User: The target is a bacterial transcriptional regulator of the MerR family, and the binder is a nanobody. Where do they meet?

Target sequence: MRTSDILKKLNIPRHKLYYLEQKGYIKPKRIPMGELEAREYSDEEFRKLELIWKYLQSGFKHKIAYEKAMEEMESPKLKLDPQPQKTGPTESKT

Starting nanobody: EVQLVESGGGLVQPGGSLRLSCAASGFTFSNYAMSWVRQAPGKGLEWVSYISLYGVATNYADSVKGRFTISRDNSKNTLYLQMNSLRAEDTASYYCARASFTGRRYDVWGQGTLVTVSS

Backbone model:
């Protein structure tokens, strides 16, 4: 997945994507394209990026958004509820 | 209100195909990973498949790999499960489930749609 695909799919501003790379939070593979260089994002790097962007859009600062994304990435398996009985939100939270 | 509504279940012969849909409403769909979870009659819950926020990362239970395909369309707030080469052991109620915002549990479930694979 290339930079243009990232920008289009996430609707993340280009300068925010570059800042995340500059800080080392996202590490795309650099691929030679003649005299230019392309960035390729693996599925794992994209999953990390989508999580960081989720937390950034929720109002977290970059370092904290990164830390929360990495914590979520480290959760290898979700627990299943015993019975799928819960539906809809609680009224008190809306 | 937050809702997940499954559809597309029914009776199908062994070897057949079926496509399940899950319509989501009341929340920002692209902020949540989603899964399909099934429950055979008289059995416990079995996780079937997972899809990441934008559909780039997917995972499947070994019992369905190569036969089932999870997908999502964030513009339509819809999760899908394409089921091919169906077997009698795939008979179950199929639920779509929303992973919580932090990804630690499933916090919203649909009512399920019944899939029966029988001659």
């Amino acid at each position: 997945m290339r930079t243009s695909d990232i920008l289009k799919k996430l609707n993340i501003p280009r300068h925010k994507l570059y800042y995340l790379e500059q800080k080392g939070y996202i590490k795309p593979k650099r691929i030679p394209m003649g005299e230019l260089e392309a960035r390729e994002y693996s599925d794992e790097e994209f999953r990390k990026l989508e999580l960081i962007w989720k937390y950034l859009q929720s109002g977290f600062k970059h370092k904290i958004a990164y830390e929360k994304a990495m914590e979520e990435m480290e959760s290898p398996k979700l627990k299943l509820d015993p019975q799928p009985q819960k539906t809809g939100p609680t009224e008190s939270k809306t | 209100e937050v809702q997940l509504v499954e559809s597309g279940g029914g009776l199908v012969q062994p070897g057949g195909s079926l496509r399940l849909s899950c319509a989501a409403s009341g929340f920002t769909f692209s902020n949540y990973a989603m899964s399909w979870v099934r429950q055979a009659p008289g059995k416990g819950l079995e996780w079937v498949s997972y899809i990441s926020l934008y559909g780039v990362a997917t995972n499947y239970a070994d019992s369905v790999k190569g036969r089932f395909t999870i997908s999502r369309d964030n513009s339509k707030n819809t999760l899908y499960l394409q089921m091919n080469s169906l077997r009698a052991e795939d008979t179950a109620s199929y639920y779509c489930a929303r992973a919580s915002f932090t990804g630690r549990r499933y916090d919203v479930w649909g009512q399920g749609t019944l899939v029966t694979v029988s001659s």

Model: The site is a helical surface and the stretch that follows it. The nanobody's CDR2 loop lies against target Phe46, Arg47 and Glu50, CDR1 and CDR3 meet at Lys54, and the framework touches Leu80. Numbering is sequential along each chain, not by an antibody scheme. All structures and binding changes here are computed, not measured.

User: Call the best design so far the reference. How does Y54E/V56H compare with it?

Model: Binder Tyr54 rests against target Lys9, Leu10, Phe46 and Glu50, and Val56 against Met1, Lys9, Asp43 and Phe46. Predicted affinity is much lower, with no reliable pose. Losing the ring and putting an acid near Glu50 could both hurt, but neither mutation is isolated.

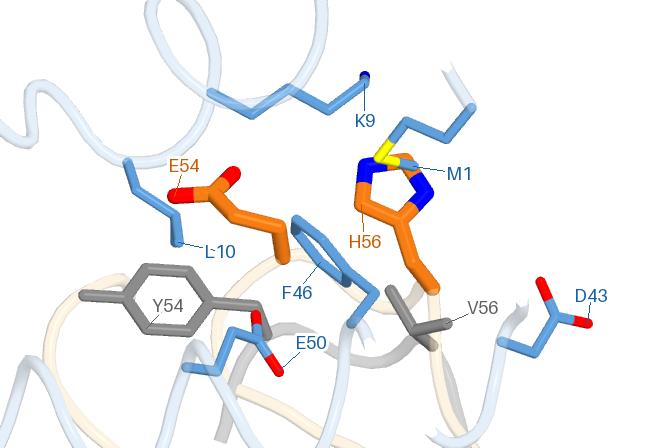
Y54E/V56H, with old side chains gray, new ones orange, and target residues including Lys9, Phe46 and Glu50 blue. Only one of the repeated predictions is pictured each time, with dashes for its possible hydrogen bonds; the text counts only contacts that most of the models share.

User: What about F101R?

Model: Binder Phe101, in CDR3, lies against target Lys54 and Tyr55, and its backbone hydrogen-bonds to Lys54. This candidate has far lower predicted affinity and cannot be placed with confidence. Arginine probably sacrifices aromatic packing while bringing positive charge beside a lysine.

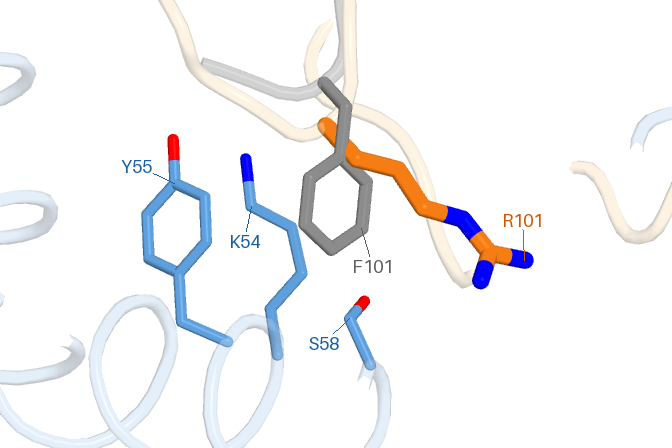
F101R beside target Lys54, Tyr55 and Ser58.

User: And L53F/Y106R?

Model: Binder Leu53 nestles among target Glu50, Leu51 and Lys54, with a backbone hydrogen bond to Glu50, while Tyr106 in CDR3 contacts Leu78 and Leu80. Predicted affinity drops steeply, and the pose is uncertain. Phenylalanine may crowd the helix, or arginine may suit the two target leucines poorly.

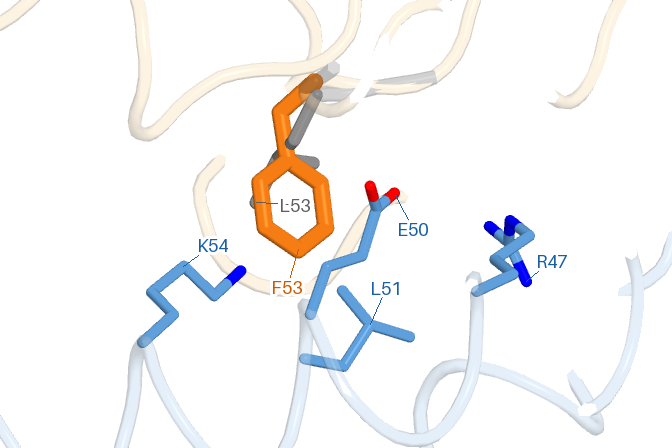
L53F overlaid on the reference pose, near target Glu50, Leu51 and Lys54.

User: What does T102K do?

Model: Binder Thr102, in CDR3, only grazes target Tyr55 and Glu72. With lysine, predicted affinity is much lower and no dependable pose emerges. Such light contacts do not explain the loss.

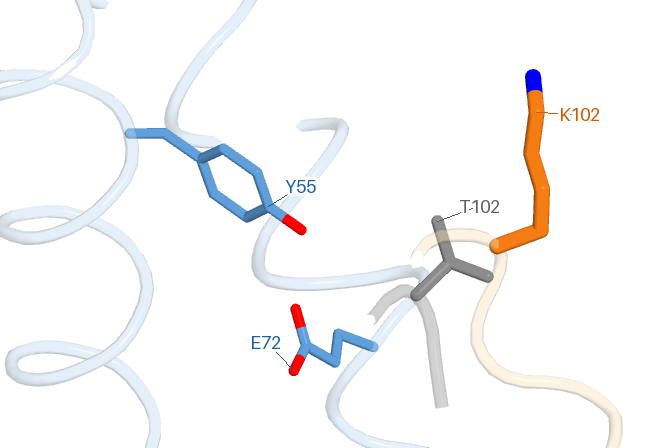
T102K with target Tyr55 and Glu72.

User: How does S52T/R104K fare?

Model: Binder Ser52 in CDR2 brushes target Glu50, and Arg104 in CDR3 forms a salt bridge with Glu71. Predicted affinity is higher, so this candidate becomes the reference. Thr52 now leans on target Arg47 and Lys104 keeps the bridge, although binder Val56 loses touch with Met1 and Lys9. Threonine's extra methyl group may improve packing, but the credit belongs to the pair.

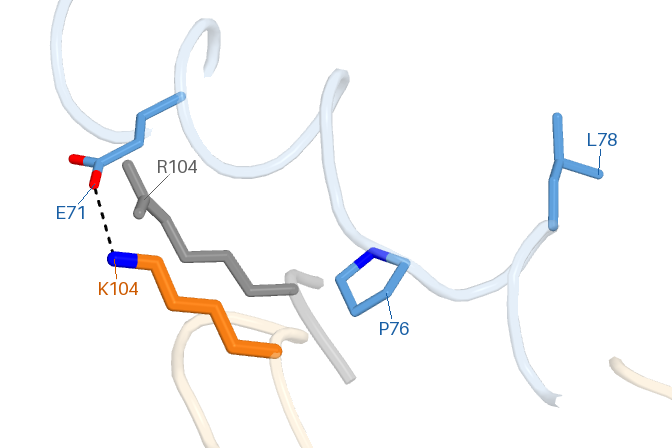
R104K with target Glu71, Pro76 and Leu78.

User: From there, what about N59W/Y106D?

Model: Binder Asn59, in CDR2, has no stable partner, and Tyr106 rests on target Leu80. Predicted affinity is far lower, without a trustworthy pose. Aspartate would cover a leucine poorly, though the bulky tryptophan could also be responsible.

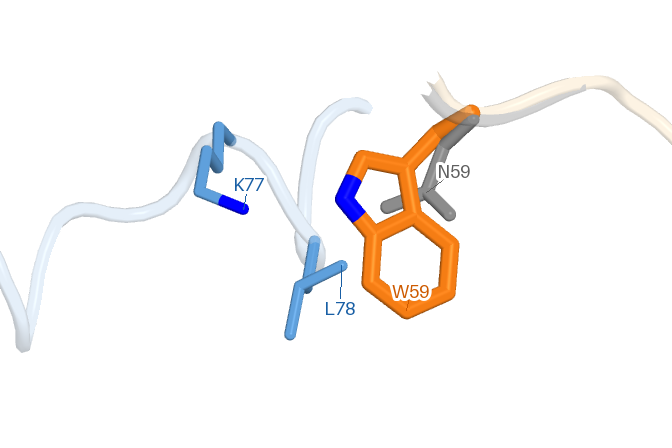
N59W overlaid on the reference pose, near target Lys77 and Leu78.

User: And N59H/R105W?

Model: Binder Asn59 again has no partner to lose, and Arg105 in CDR3 only skims target Gln85. The result is much lower predicted affinity. His59 reaches target Lys77 and Trp105 brushes Leu78, but the nanobody shifts and its Thr52 leaves Arg47. The new contacts apparently fail to make up for that disturbance.

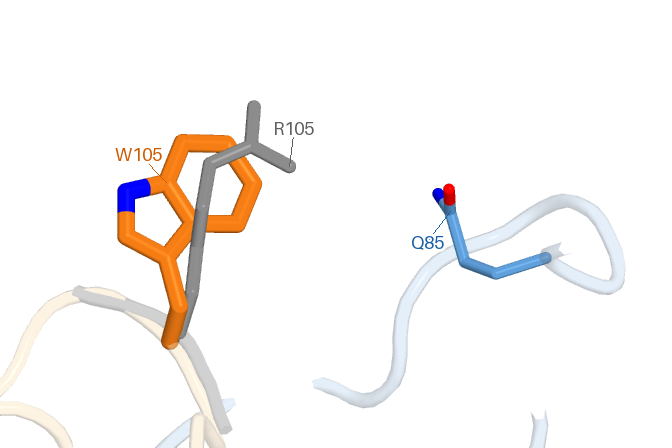
R105W with target Gln85.

User: What happens with L53G/Y54F?

Model: Binder Leu53 contacts target Glu50, Leu51 and Lys54, while Tyr54 covers the patch around Leu10 and Phe46. Both backbones hydrogen-bond to Glu50. Predicted affinity falls sharply, leaving the pose unresolved. Glycine removes a packing side chain and may loosen the loop, though the missing tyrosine hydroxyl could matter too.

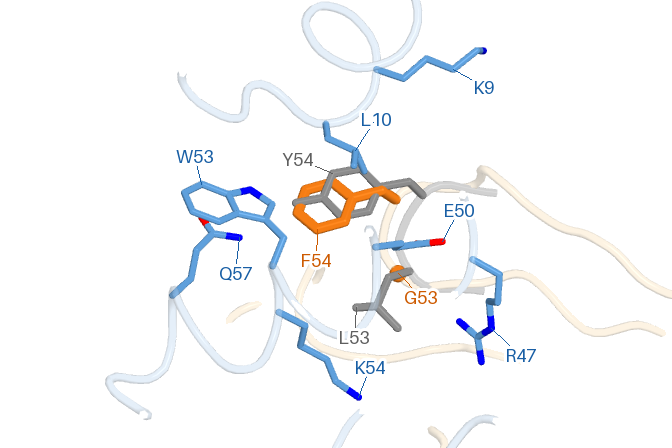
L53G/Y54F among target residues including Lys9, Leu10, Glu50 and Lys54.

User: What about Y106D/V108A?

Model: Binder Tyr106 sits on target Leu80, while Val108, also in CDR3, makes no lasting contact. Predicted affinity is much lower, with no convincing pose. Both candidates carrying Y106D fare badly, suggesting that charge is unwelcome beside that leucine, although each includes another mutation.

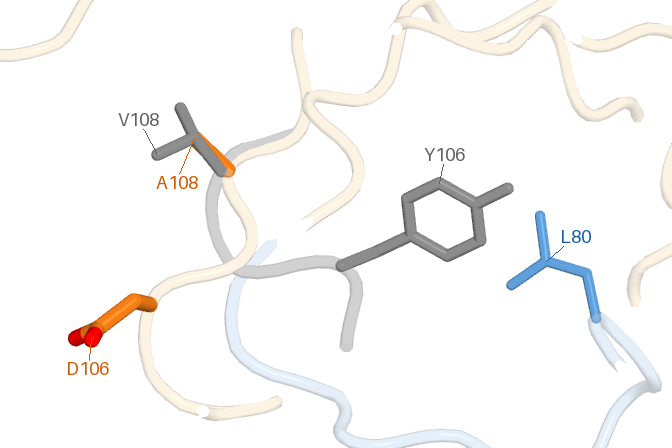
Y106D/V108A overlaid on the reference pose, with target Leu80.

User: And T52N alone?

Model: Binder Thr52 lies against target Arg47. Asparagine gives far lower predicted affinity and no reliable placement. Since serine and threonine both support a bound pose, this position may need a small hydroxyl side chain rather than a longer amide.

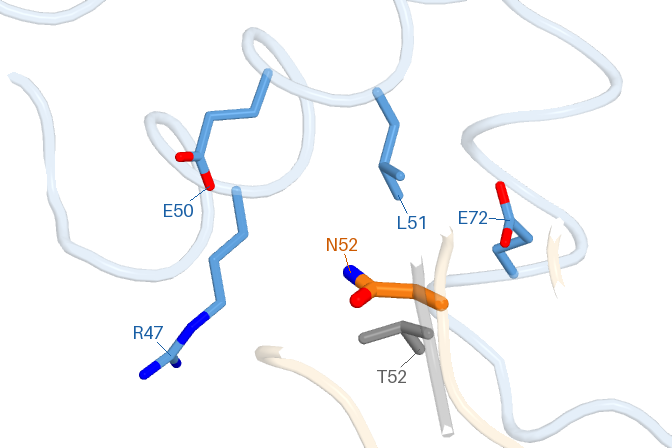
T52N near target Arg47, Glu50 and Leu51.

User: How does F101W/Y106L compare?

Model: In the reference, binder Phe101 touches target Lys54, Tyr55 and Ser58, and Tyr106 touches Leu80. Predicted affinity is lower by a wide margin, and the pose is doubtful. Both replacements are hydrophobic, so shape probably matters at one or both positions.

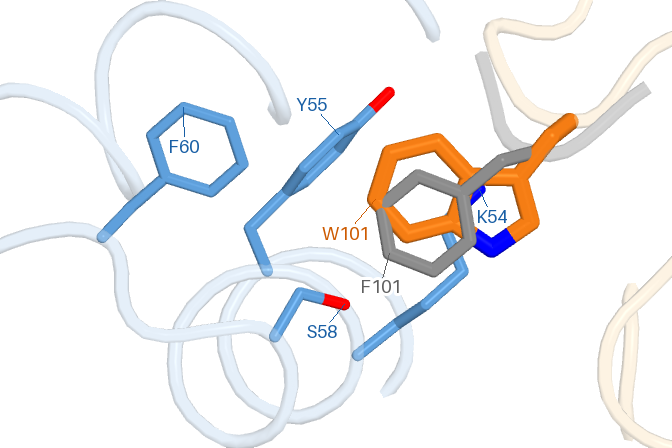
F101W with target Lys54, Tyr55, Ser58 and Phe60.

User: What about T102E/R105F?

Model: Binder Thr102 lightly touches target Tyr55 and Glu72, as Arg105 does Gln85. Predicted affinity ends up much lower. Yet Glu102 packs against target Tyr55 and forms a salt bridge with Lys68, while Phe105 grazes Leu78. These contacts leave the loss unexplained, and show that a new salt bridge does not guarantee a gain.

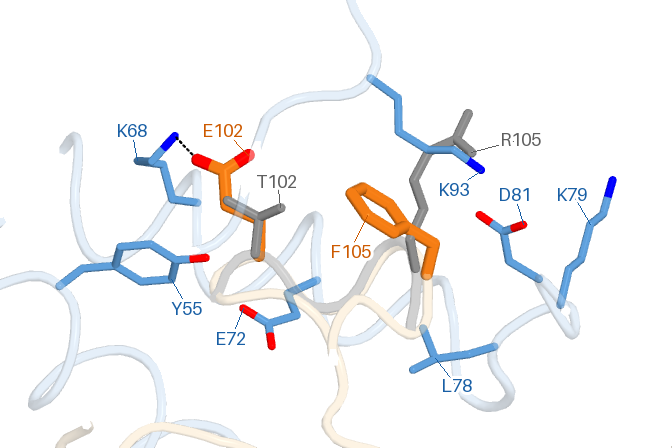
T102E/R105F, with the reference overlaid on the new pose, near target Tyr55, Lys68, Glu72 and Leu78.

User: And F101G/G103F?

Model: Binder Phe101 covers target Lys54, Tyr55 and Ser58, while nearby Gly103 just reaches Glu72. This pair lowers predicted affinity greatly and yields no clear pose. A ring two positions along apparently cannot replace the original, and moving the glycine may also reshape CDR3.

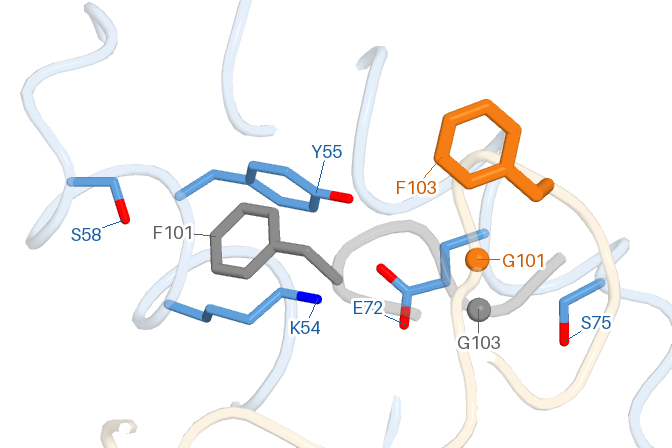
F101G/G103F overlaid on the reference pose, near target Lys54, Tyr55, Ser58 and Glu72.

User: What does N31W/S100D do?

Model: Binder Asn31 in CDR1 touches target Lys54, and Ser100 in CDR3 has no persistent contact. This candidate has higher predicted affinity and becomes the reference. Trp31 spreads across target Lys54, Gln57 and Ser58, while Asp100 still has no partner. The broad ring plausibly helps by covering more of the helix, though an indirect effect of Asp100 remains possible.

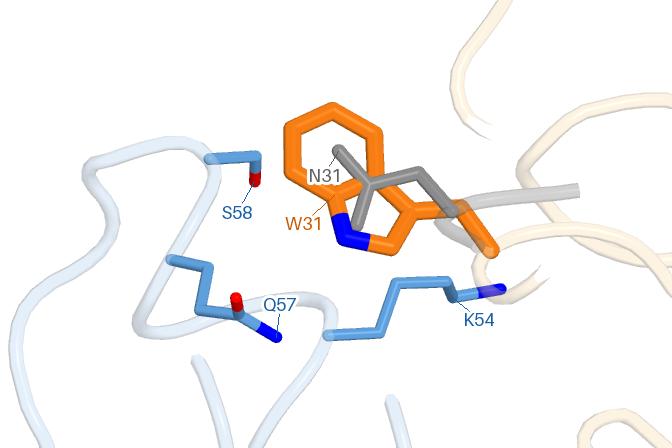
N31W with target Lys54, Gln57 and Ser58.

User: How about L53H?

Model: Binder Leu53 fits against target Glu50, Leu51 and Lys54. Predicted affinity is far lower with histidine. It hydrogen-bonds to Lys54 but loses Leu51 and the backbone bond to Glu50.

Its neighbours rearrange too. Binder Tyr54 trades target Lys9 and Phe46 for a hydrogen bond to Gln57, Trp31 leaves Lys54, and Thr52 and Val56 pick up Glu50. The added polar bonds seem a poor exchange for the packing that leucine supports.

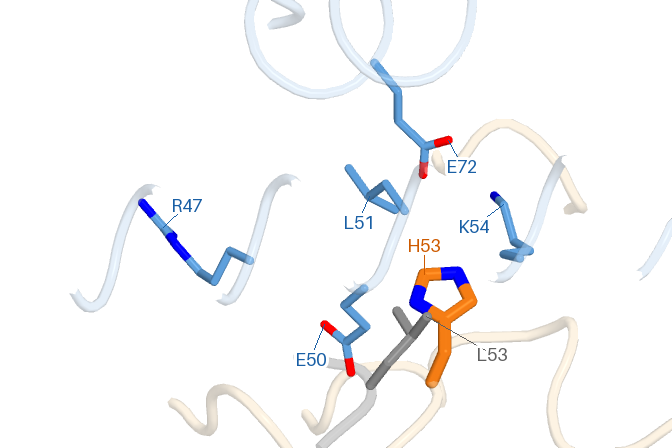
L53H near target Arg47, Glu50, Leu51 and Lys54.

User: And A57M?

Model: Binder Ala57, in CDR2, makes no consistent contact with the target. Methionine gives higher predicted affinity and joins the reference. It reaches target Asp43 and Arg47, and binder Val56 regains Lys9. Its long, flexible side chain probably fills space that alanine leaves empty, lying along the nonpolar parts of those charged residues.

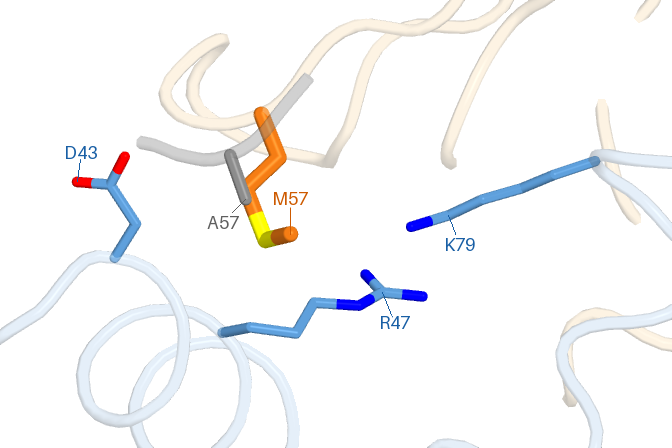
A57M with target Asp43, Arg47 and Lys79.

User: Which design is best overall?

Model: It carries N31W/S52T/A57M/S100D/R104K, with a confidently modelled interface and much higher predicted affinity than the start.

Final nanobody: EVQLVESGGGLVQPGGSLRLSCAASGFTFSWYAMSWVRQAPGKGLEWVSYITLYGVMTNYADSVKGRFTISRDNSKNTLYLQMNSLRAEDTASYYCARADFTGKRYDVWGQGTLVTVSS

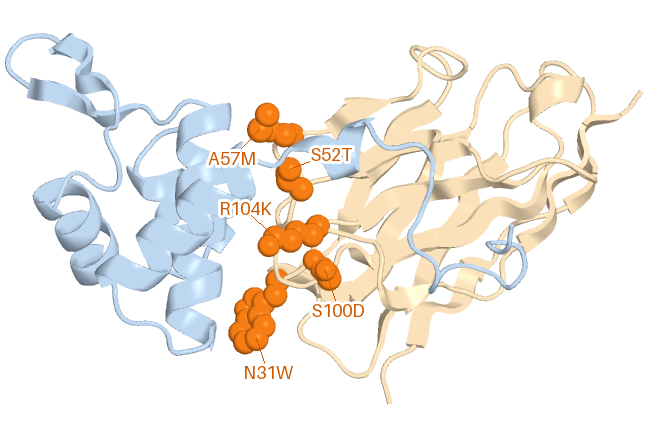
The whole final complex, with the target pale blue, the binder pale orange and the mutated side chains as orange spheres.

User: What does this target want from a binder?

Model: The predictions favor close packing along its helices. In CDR2, that means a small hydroxyl residue such as Thr52 beside target Arg47, aliphatic Leu53 against Leu51, aromatic Tyr54 and compact Val56 over Phe46, and flexible Met57 reaching Asp43 and Arg47. Binder Tyr50 hydrogen-bonds to Arg47, as the backbones of Leu53 and Tyr54 do to Glu50.

Around target Lys54 and Ser58, they favor the rings of binder Phe101 and Trp31, though Trp31 is only seen together with Asp100. Binder Tyr106 ends up against target Leu78 and looks worth keeping, although it is never mutated alone. The framework contacts change, and Lys104's salt bridge is absent from the final interface, so these are less certain anchors.

The predictions argue against putting charge or glycine in place of the central packing residues, enlarging Leu53 or Phe101, charging binder position 102, or trading packing for hydrogen bonds, though several of these warnings rest on paired mutations. They favor keeping that core intact and extending nonpolar contact from its edges.